Student: The target is the sulfurtransferase complex subunit TusB from an unclassified Neptuniibacter: MILHLLNKSHNNTQLLNRMLASVKEKDTVLVIEDGVYAALSANASLFSDLPESCKLFALEPDVSARGITDKLSTRFTLATDEQFVELSCKMNKVVSWF

The starting nanobody, numbered sequentially along its chain, is: QVQLQESGGGLVQPGGSLTLSCAASGYTSSTALYGWFRQAPGKENEGVAAILADTGRATYADSVKGRFTISRDNAKDTVYLRMNSLKPEDTAIYYCASLGAVGDDEDGPNYWGQGTQVTVSS

A model of the two together, with the target as the first chain:
């Protein structure tokens, strides 16, 4: 089980597609910083091919700082800083897509 | 081969301070983040703090936020955990880790230190 971190917006299409091709069943994606824009409901189709067992999170401080809390896709769950650290501990590997 | 070595643990009274160091020997070609983790006797391992290798952004478990600070000295390949206002609940073996990245189509390996004991007791 791998934790995938993404800090670039969905406008970096090559980076996003490389990450999505690497995501496997039971992996977790956490979007942070400008990556939280990928979690907007307008972008929900970008994640439609991921396995249902994958968990998708957006880091709450970054979402709130950008004023998009009410615009997120239902596929994404808000994560706290505590959950970010917890995920890093529980996963076999952490991968940054920066 | 990368090895991580923690130091700076010890016995301290409640309210005291310690700074842990984690020195890396060798080079890794990619790291996603550095982290501090801890395990108290009879308990599961828990994350304490993490710092992103690229941006230097730090995150903390709620139980240590405001008391602990993670930092990194890139010039010395050393990660620090400054611990203030220590409580008996902070008693644990503290481990540092270098968690690998997959950004260049190659997996970076994960490395863990051997641990350093921190004991907070009057």
């Amino acid at each position: 089980m791998i934790l995938h971190l993404l800090n670039k917006s969905h406008n970096n299409t090559q980076l996003l597609n490389r990450m999505l091709a690497s995501v496997k069943e039971k992996d977790t994606v956490l979007v942070i910083e400008d990556g939280v824009y990928a979690a907007l409901s307008a972008n929900a189709s970008l994640f439609s091919d991921l396995p249902e067992s994958c968990k998708l999170f957006a880091l709450e401080p970054d979402v709130s700082a950008r004023g998009i809390t009410d615009k997120l896709s239902t596929r994404f769950t808000l994560a706290t800083d505590e959950q970010f650290v917890e995920l890093s501990c529980k996963m076999n590997k952490v991968v940054s897509w920066f | 081969q990368v090895q991580l070595q923690e130091s700076g643990g010890g016995l301290v009274q409640p309210g005291g301070s310690l700074t842990l160091s984690c020195a890396a020997s060798g080079y890794t070609s990619s790291t996603a983040l550095y982290g501090w983790f801890r395990q108290a006797p009879g308990k599961e391992n828990e994350g304490v703090a993490a710092i992103l290798a690229d941006t230097g952004r730090a995150t903390y478990a709620d139980s240590v936020k405001g008391r602990f600070t993670i930092s990194r000295d890139n010039a010395k390949d050393t990660v620090y955990l400054r611990m203030n206002s220590l409580k008996p609940e902070d008693t644990a073996i503290y481990y540092c880790a270098s968690l690998g990245a997959v950004g260049d189509d190659e997996d970076g390996p994960n490395y863990w230190g051997q641990g350093t004991q921190v004991t907070v007791s009057s």

Tutor: The structures and binding effects here are all model predictions, so experiments might show something different.

Student: What does R to N at position 57, in the binder's CDR2, do?

Tutor: The variant is predicted to bind much more weakly. R57 forms a salt bridge with the target's D62, and with asparagine there the binder cannot be placed reliably. A shorter, neutral side chain presumably cannot replace that charge pairing. The starting sequence remains the working design.

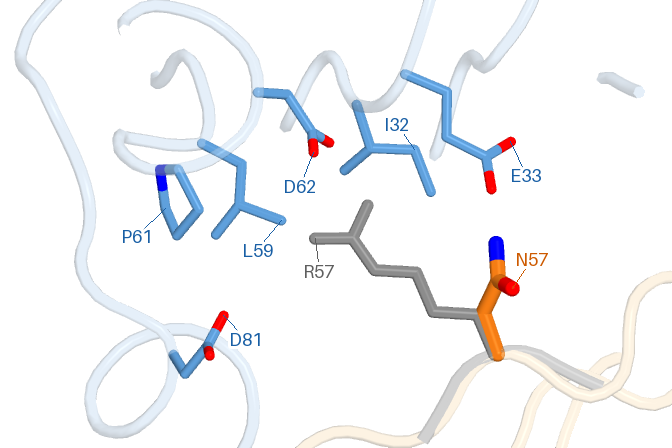
R to N at position 57, laid onto the earlier pose, with the old side chain gray, the new one orange, and target residues including E33 and D62 blue. These views use one predicted model apiece and draw its polar contacts as dashes; the discussion ignores those that don't recur across predictions.

Student: And G to L at position 103, in CDR3?

Tutor: Predicted binding is about the same. The backbone of G103 hydrogen-bonds to the target's R18, while leucine finds no lasting partner, and binder A32 leaves target S96. Those contacts seem dispensable here, but leucine offers no advantage, so glycine stays.

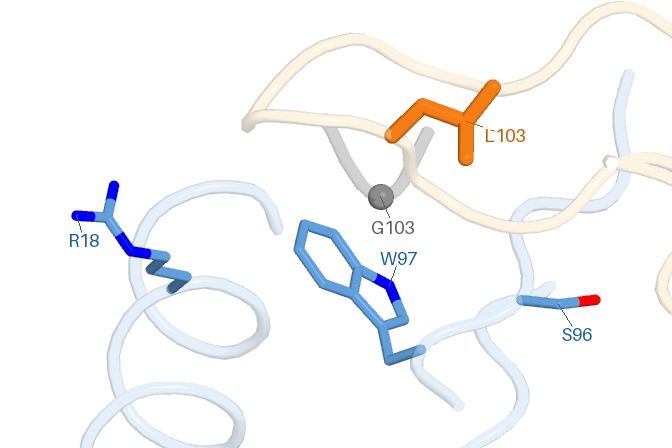
G to L at position 103, with target residues R18, S96 and W97.

Student: What about L to I at position 33, in CDR1?

Tutor: It is predicted to leave binding essentially unchanged. Leucine rests against the target's V94, whereas isoleucine touches its L5 and F84, and binder A32 again loses target S96. This looks like an even trade of hydrophobic contacts between side chains of equal size. The working design keeps leucine.

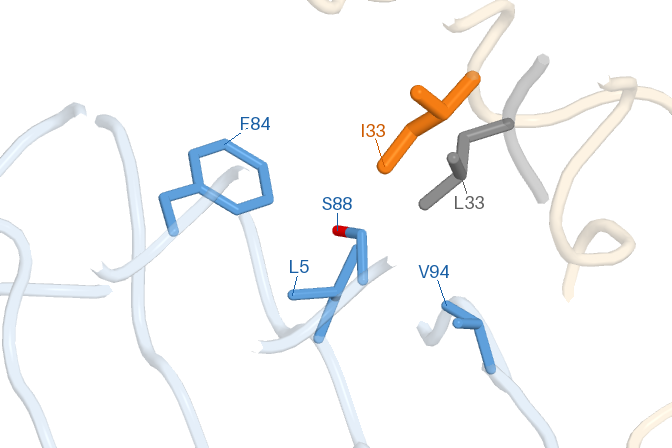
L to I at position 33, with target residues L5, F84, S88 and V94.

Student: How does L to A at position 33 fare?

Tutor: That mutation is predicted to impair binding, and it is dropped. Where leucine meets the target's V94, the alanine variant has no dependable pose. A lone methyl group is probably too small to reach this hydrophobic surface.

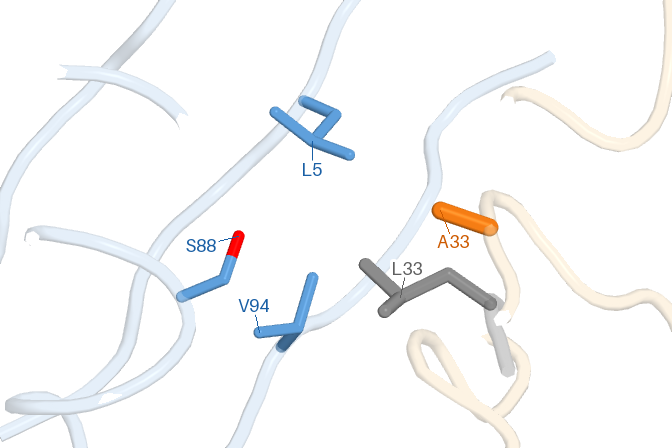
L to A at position 33, with target residues L5, S88 and V94.

Student: What if CDR3 takes both G to D at position 100 and N to L at position 110?

Tutor: Together they are predicted to destabilize the complex greatly, and neither is kept. G100 only grazes the target's K93, V94 and V95, while N110 hydrogen-bonds to the backbone of its N92. The variant has no well-defined pose. Aspartate may crowd a tight spot, and a leucine side chain cannot hydrogen-bond, but the two effects cannot be separated here.

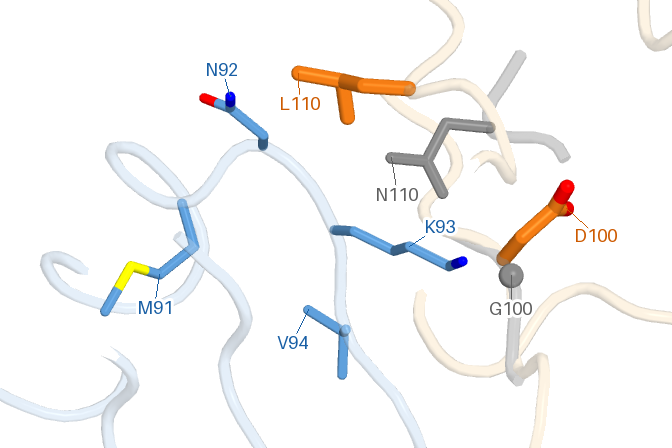
G to D at position 100 and N to L at position 110, with target residues M91, N92, K93 and V94.

Student: What happens with A to S at position 101, also in CDR3?

Tutor: This variant is predicted to bind more tightly, and it becomes the working design. Alanine only brushes the target's strand from V94 to S96, whereas S101 makes backbone-to-backbone hydrogen bonds with V94 and S96. Binder G103 also pairs with the backbone of S96, although binder A32 and L99 lose their contacts with S96 and V94, respectively. Since the new bonds use the main chain, serine may act indirectly, helping the loop lie along the strand.

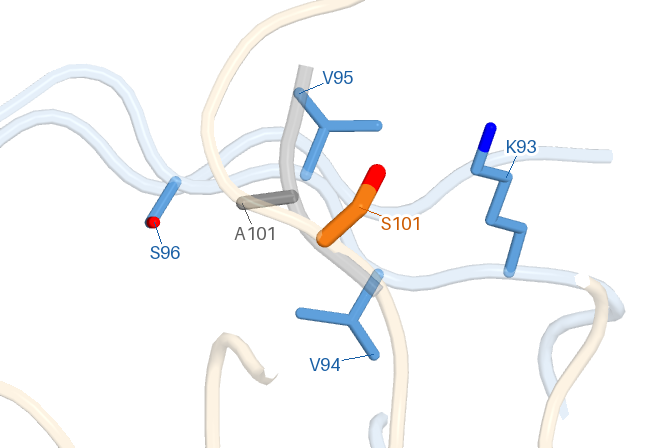
A to S at position 101, with target residues K93 through S96.

Student: With S101 in place, what does L to W at position 33 do?

Tutor: It is predicted to impair binding severely, so leucine stays. Leucine's contact with the target's V94 gives way to a complex with no trustworthy arrangement. Tryptophan is hydrophobic too, but its rigid double ring is probably too large for the space.

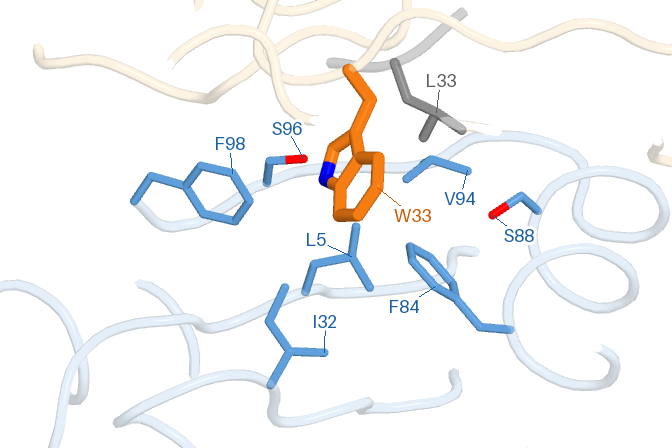
L to W at position 33, with target residues including L5, F84, V94 and F98.

Student: And R to H at position 57?

Tutor: The binder is predicted to bind far more weakly, and the mutation is set aside. Arginine reaches the target's D62 to form a salt bridge, while the histidine variant cannot be positioned with any certainty. Histidine is shorter and mostly uncharged at neutral pH, so it may share asparagine's shortcomings.

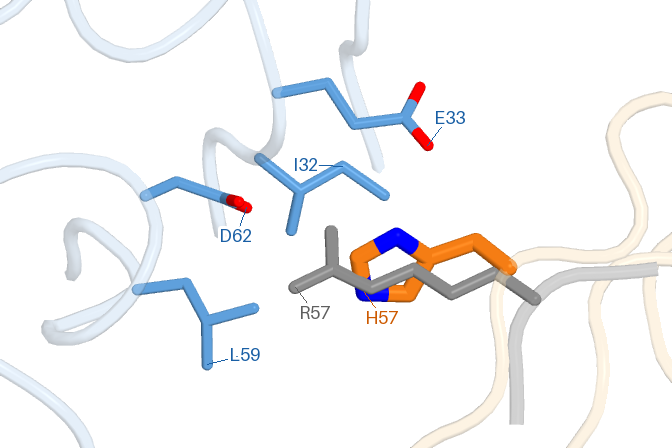
R to H at position 57, with target residues I32, E33, L59 and D62.

Student: What about G to M at position 100?

Tutor: This is predicted to destabilize the complex strongly, so glycine remains. G100 scarcely touches the target's V94, yet methionine leaves no convincing pose. Both variants that replace this glycine do badly, which suggests that the loop has no room for a side chain here or needs glycine's backbone freedom.

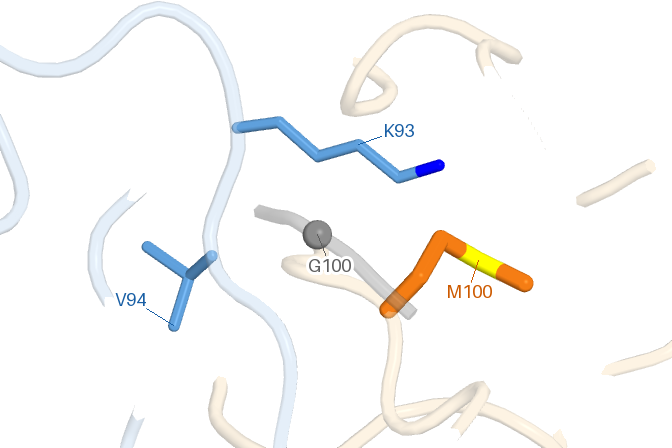
G to M at position 100, with target residues K93 and V94.

Student: How does the binder fare with T to Q at position 59, in CDR2, plus E to P at position 106, in CDR3?

Tutor: The pair is predicted to improve binding, and both enter the working design. Q59 lies against the target's D81 and F84, as threonine does. Position 106 exchanges a backbone hydrogen bond to target K93 for proline's contact with target I2. Elsewhere, binder L33 shifts from target V94 to F84, binder L99 regains V94, and binder E44 forms a salt bridge with target K90. Proline might stiffen the loop usefully, but neither mutation can be credited alone.

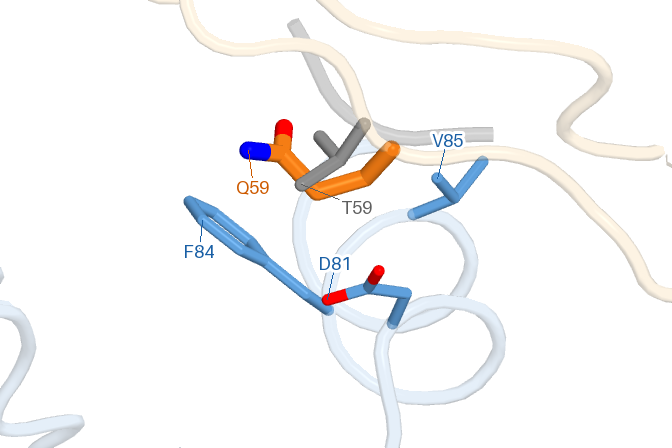
T to Q at position 59, with target residues D81, F84 and V85.

Student: What does L to M at position 33 give?

Tutor: A variant that is predicted to bind more weakly and is not kept. Leucine now touches the target's F84, while methionine reaches F84, S88 and V94. Binder R57 gains contact with target E33, and binder K65 a salt bridge with target D81, but binder L99 loses V94. The added contacts do not explain the decline. One possibility is the cost of holding flexible methionine still.

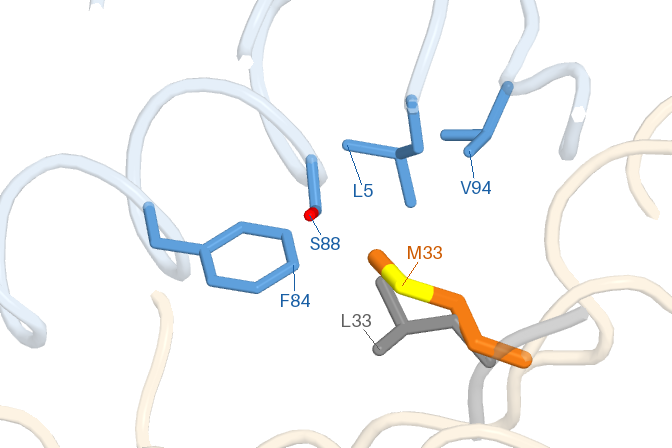
L to M at position 33, with target residues L5, F84, S88 and V94.

Student: Suppose CDR2 swaps two charges, with D to R at position 54 and R to D at position 57?

Tutor: The swap is predicted to impair binding greatly, and it is discarded. Beforehand, D54 just skims the target's N7 and R57 pairs with its D62; afterward, no reliable pose emerges. Aspartate at 57 would face a like charge, and arginine at 54 apparently cannot compensate, though each mutation's share is unknown.

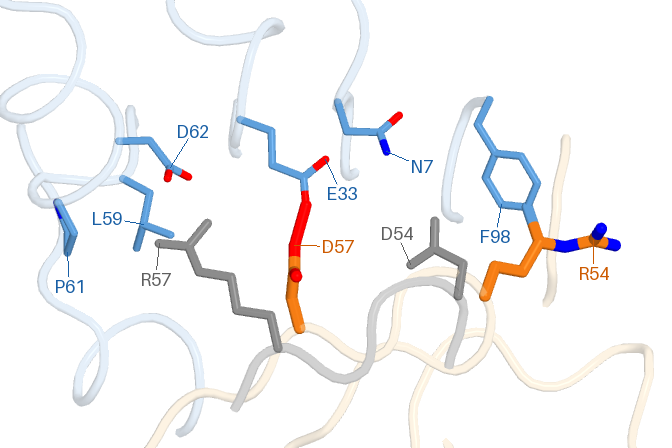
D to R at position 54 and R to D at position 57, with target residues including N7, E33, D62 and F98.

Student: And P to D at position 109, in CDR3?

Tutor: It is predicted to stabilize the complex and joins the working design. Neither residue holds a steady contact with the target, so the effect is probably indirect, perhaps through loop shape. Binder A32 gains target V94, the backbone of framework G47 hydrogen-bonds to target E86, and binder R57 adds a salt bridge with target E33. Meanwhile, binder L33, E44 and L99 lose their respective contacts with target F84, K90 and V94.

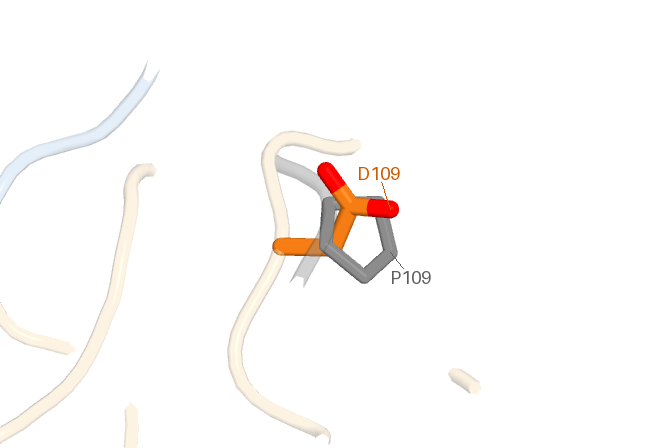
P to D at position 109, with no target residue near enough to be drawn.

Student: What about D to E at position 54?

Tutor: The variant is predicted to bind about as tightly as the working design, which keeps aspartate. Both side chains lie against the target's F98. The charge is the same, and the extra methylene group seems to add little.

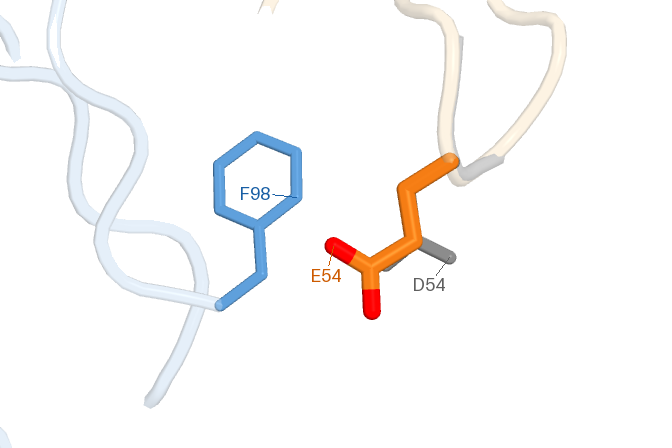
D to E at position 54, with target residue F98.

Student: How does L to Y at position 52, in CDR2, turn out?

Tutor: It is predicted to destabilize the complex severely, so leucine is retained. Leucine sits against the target's F98, whereas tyrosine meets its I32, E33 and F84. Binder A32 moves from target V94 to F98, and binder L33 and F37 gain target F84 and S88, respectively. Binder D54 loses F98, and G47 loses its bond to target E86. The larger ring may push the interface into a poorer fit despite the new contacts.

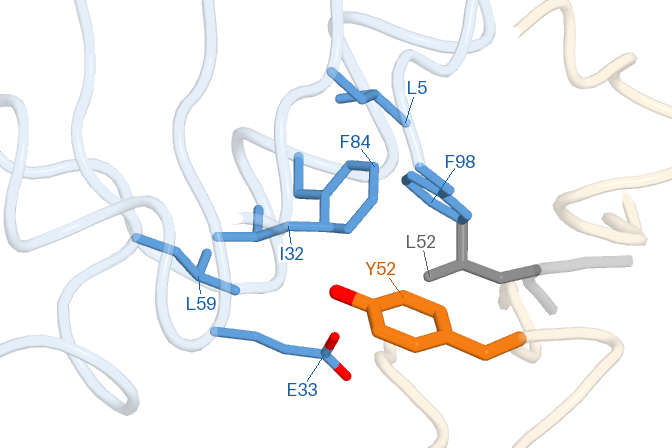
L to Y at position 52, with target residues including I32, E33, F84 and F98.

Student: What does S to G at position 101 do?

Tutor: This variant is predicted to bind more weakly, and serine stays. Glycine keeps both backbone bonds with the target's V94 and S96, but binder G47 and D105 lose their backbone hydrogen bonds to target E86 and K93. The contacts at 101 do not explain the difference; a more flexible loop might.

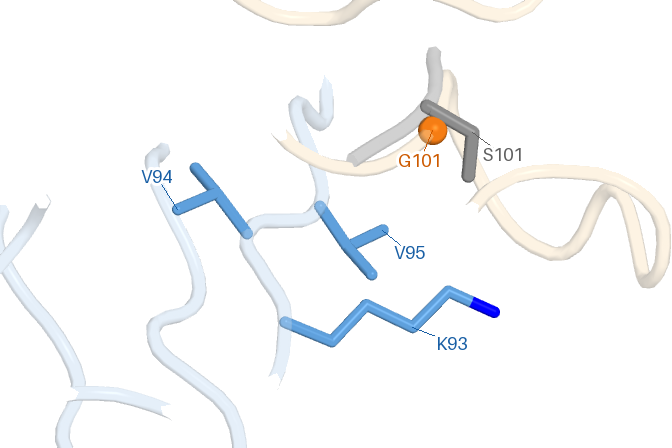
S to G at position 101, with target residues K93, V94 and V95.

Student: And A to L at position 32, in CDR1?

Tutor: The mutation is predicted to impair binding and is not carried forward. Alanine touches the target's V94, while leucine lies against its S96 and F98. Binder L52 moves from F98 to target I32, and binder L33 gains target F84. The target's E33 loses its salt bridge with binder R57 and now has the like-charged binder D54 nearby. Binder G47 also loses its bond to target E86. The added bulk seems to displace CDR2 into a less favorable arrangement of charges.

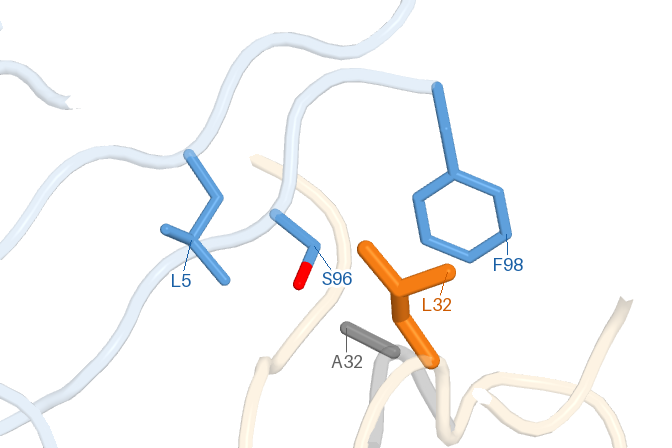
A to L at position 32, with the old binder laid onto the new pose and target residues L5, S96 and F98.

Student: What about S to H at position 101?

Tutor: It is predicted to destabilize the complex, so the working design keeps serine. Histidine retains the backbone pairing with the target's S96 but loses the one with V94. Binder A32 also leaves V94, and the bonds from binder G47 and D105 to target E86 and K93 disappear. A ring here probably keeps the loop from lying close to the strand.

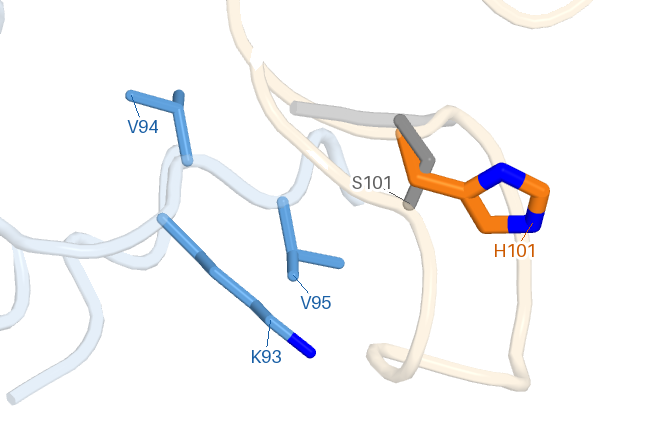
S to H at position 101, with target residues K93, V94 and V95.

Student: Which design comes out best overall?

Tutor: The one combining A to S at position 101, T to Q at position 59, E to P at position 106 and P to D at position 109. It is predicted to bind much more tightly than the starting nanobody, with a confidently modelled interface.

Its sequence is: QVQLQESGGGLVQPGGSLTLSCAASGYTSSTALYGWFRQAPGKENEGVAAILADTGRAQYADSVKGRFTISRDNAKDTVYLRMNSLKPEDTAIYYCASLGSVGDDPDGDNYWGQGTQVTVSS

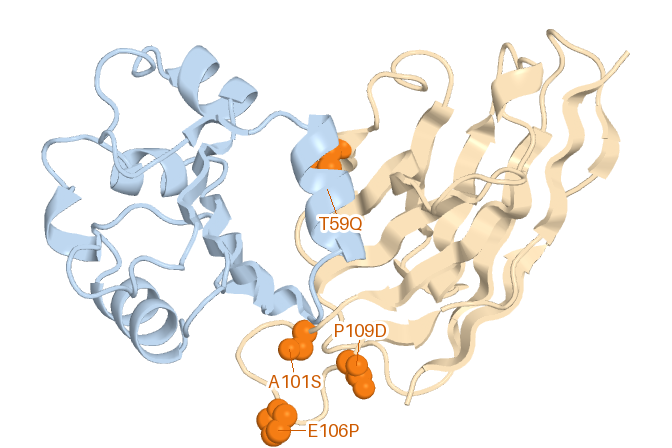
The whole final complex, with the target pale blue, the binder pale orange, and side chains that differ from the start as orange spheres.

Student: So what does this target want from a binder?

Tutor: The predictions favor a CDR3 that pairs with the target's strand. Binder S101 and G103 bond to the backbone at V94 and S96, supported by binder D105 and G108 at target K93 and binder N110 at target N92. Glycine is preferred at 100, and serine at 101 does better than alanine, glycine or histidine. Aspartate beats proline at 109 without a steady contact of its own, while Q59 and P106 are supported only as a pair.

In CDR2, they favor a long, positive arginine at 57 facing the target's E33 and D62, and leucine at 52 against its F98, with either acidic residue tolerated at 54. In CDR1, near target V94, they favor a small alanine at 32 and a medium, branched hydrophobic residue at 33, leucine or isoleucine.

They argue against removing the positive charge at 57, adding bulk at 32, 52 or 100, placing histidine at 101, or making 33 much smaller, much larger or more flexible. Extra contacts alone are a poor guide, since M33 and Y52 each touch more target residues than leucine does and are still predicted to impair binding.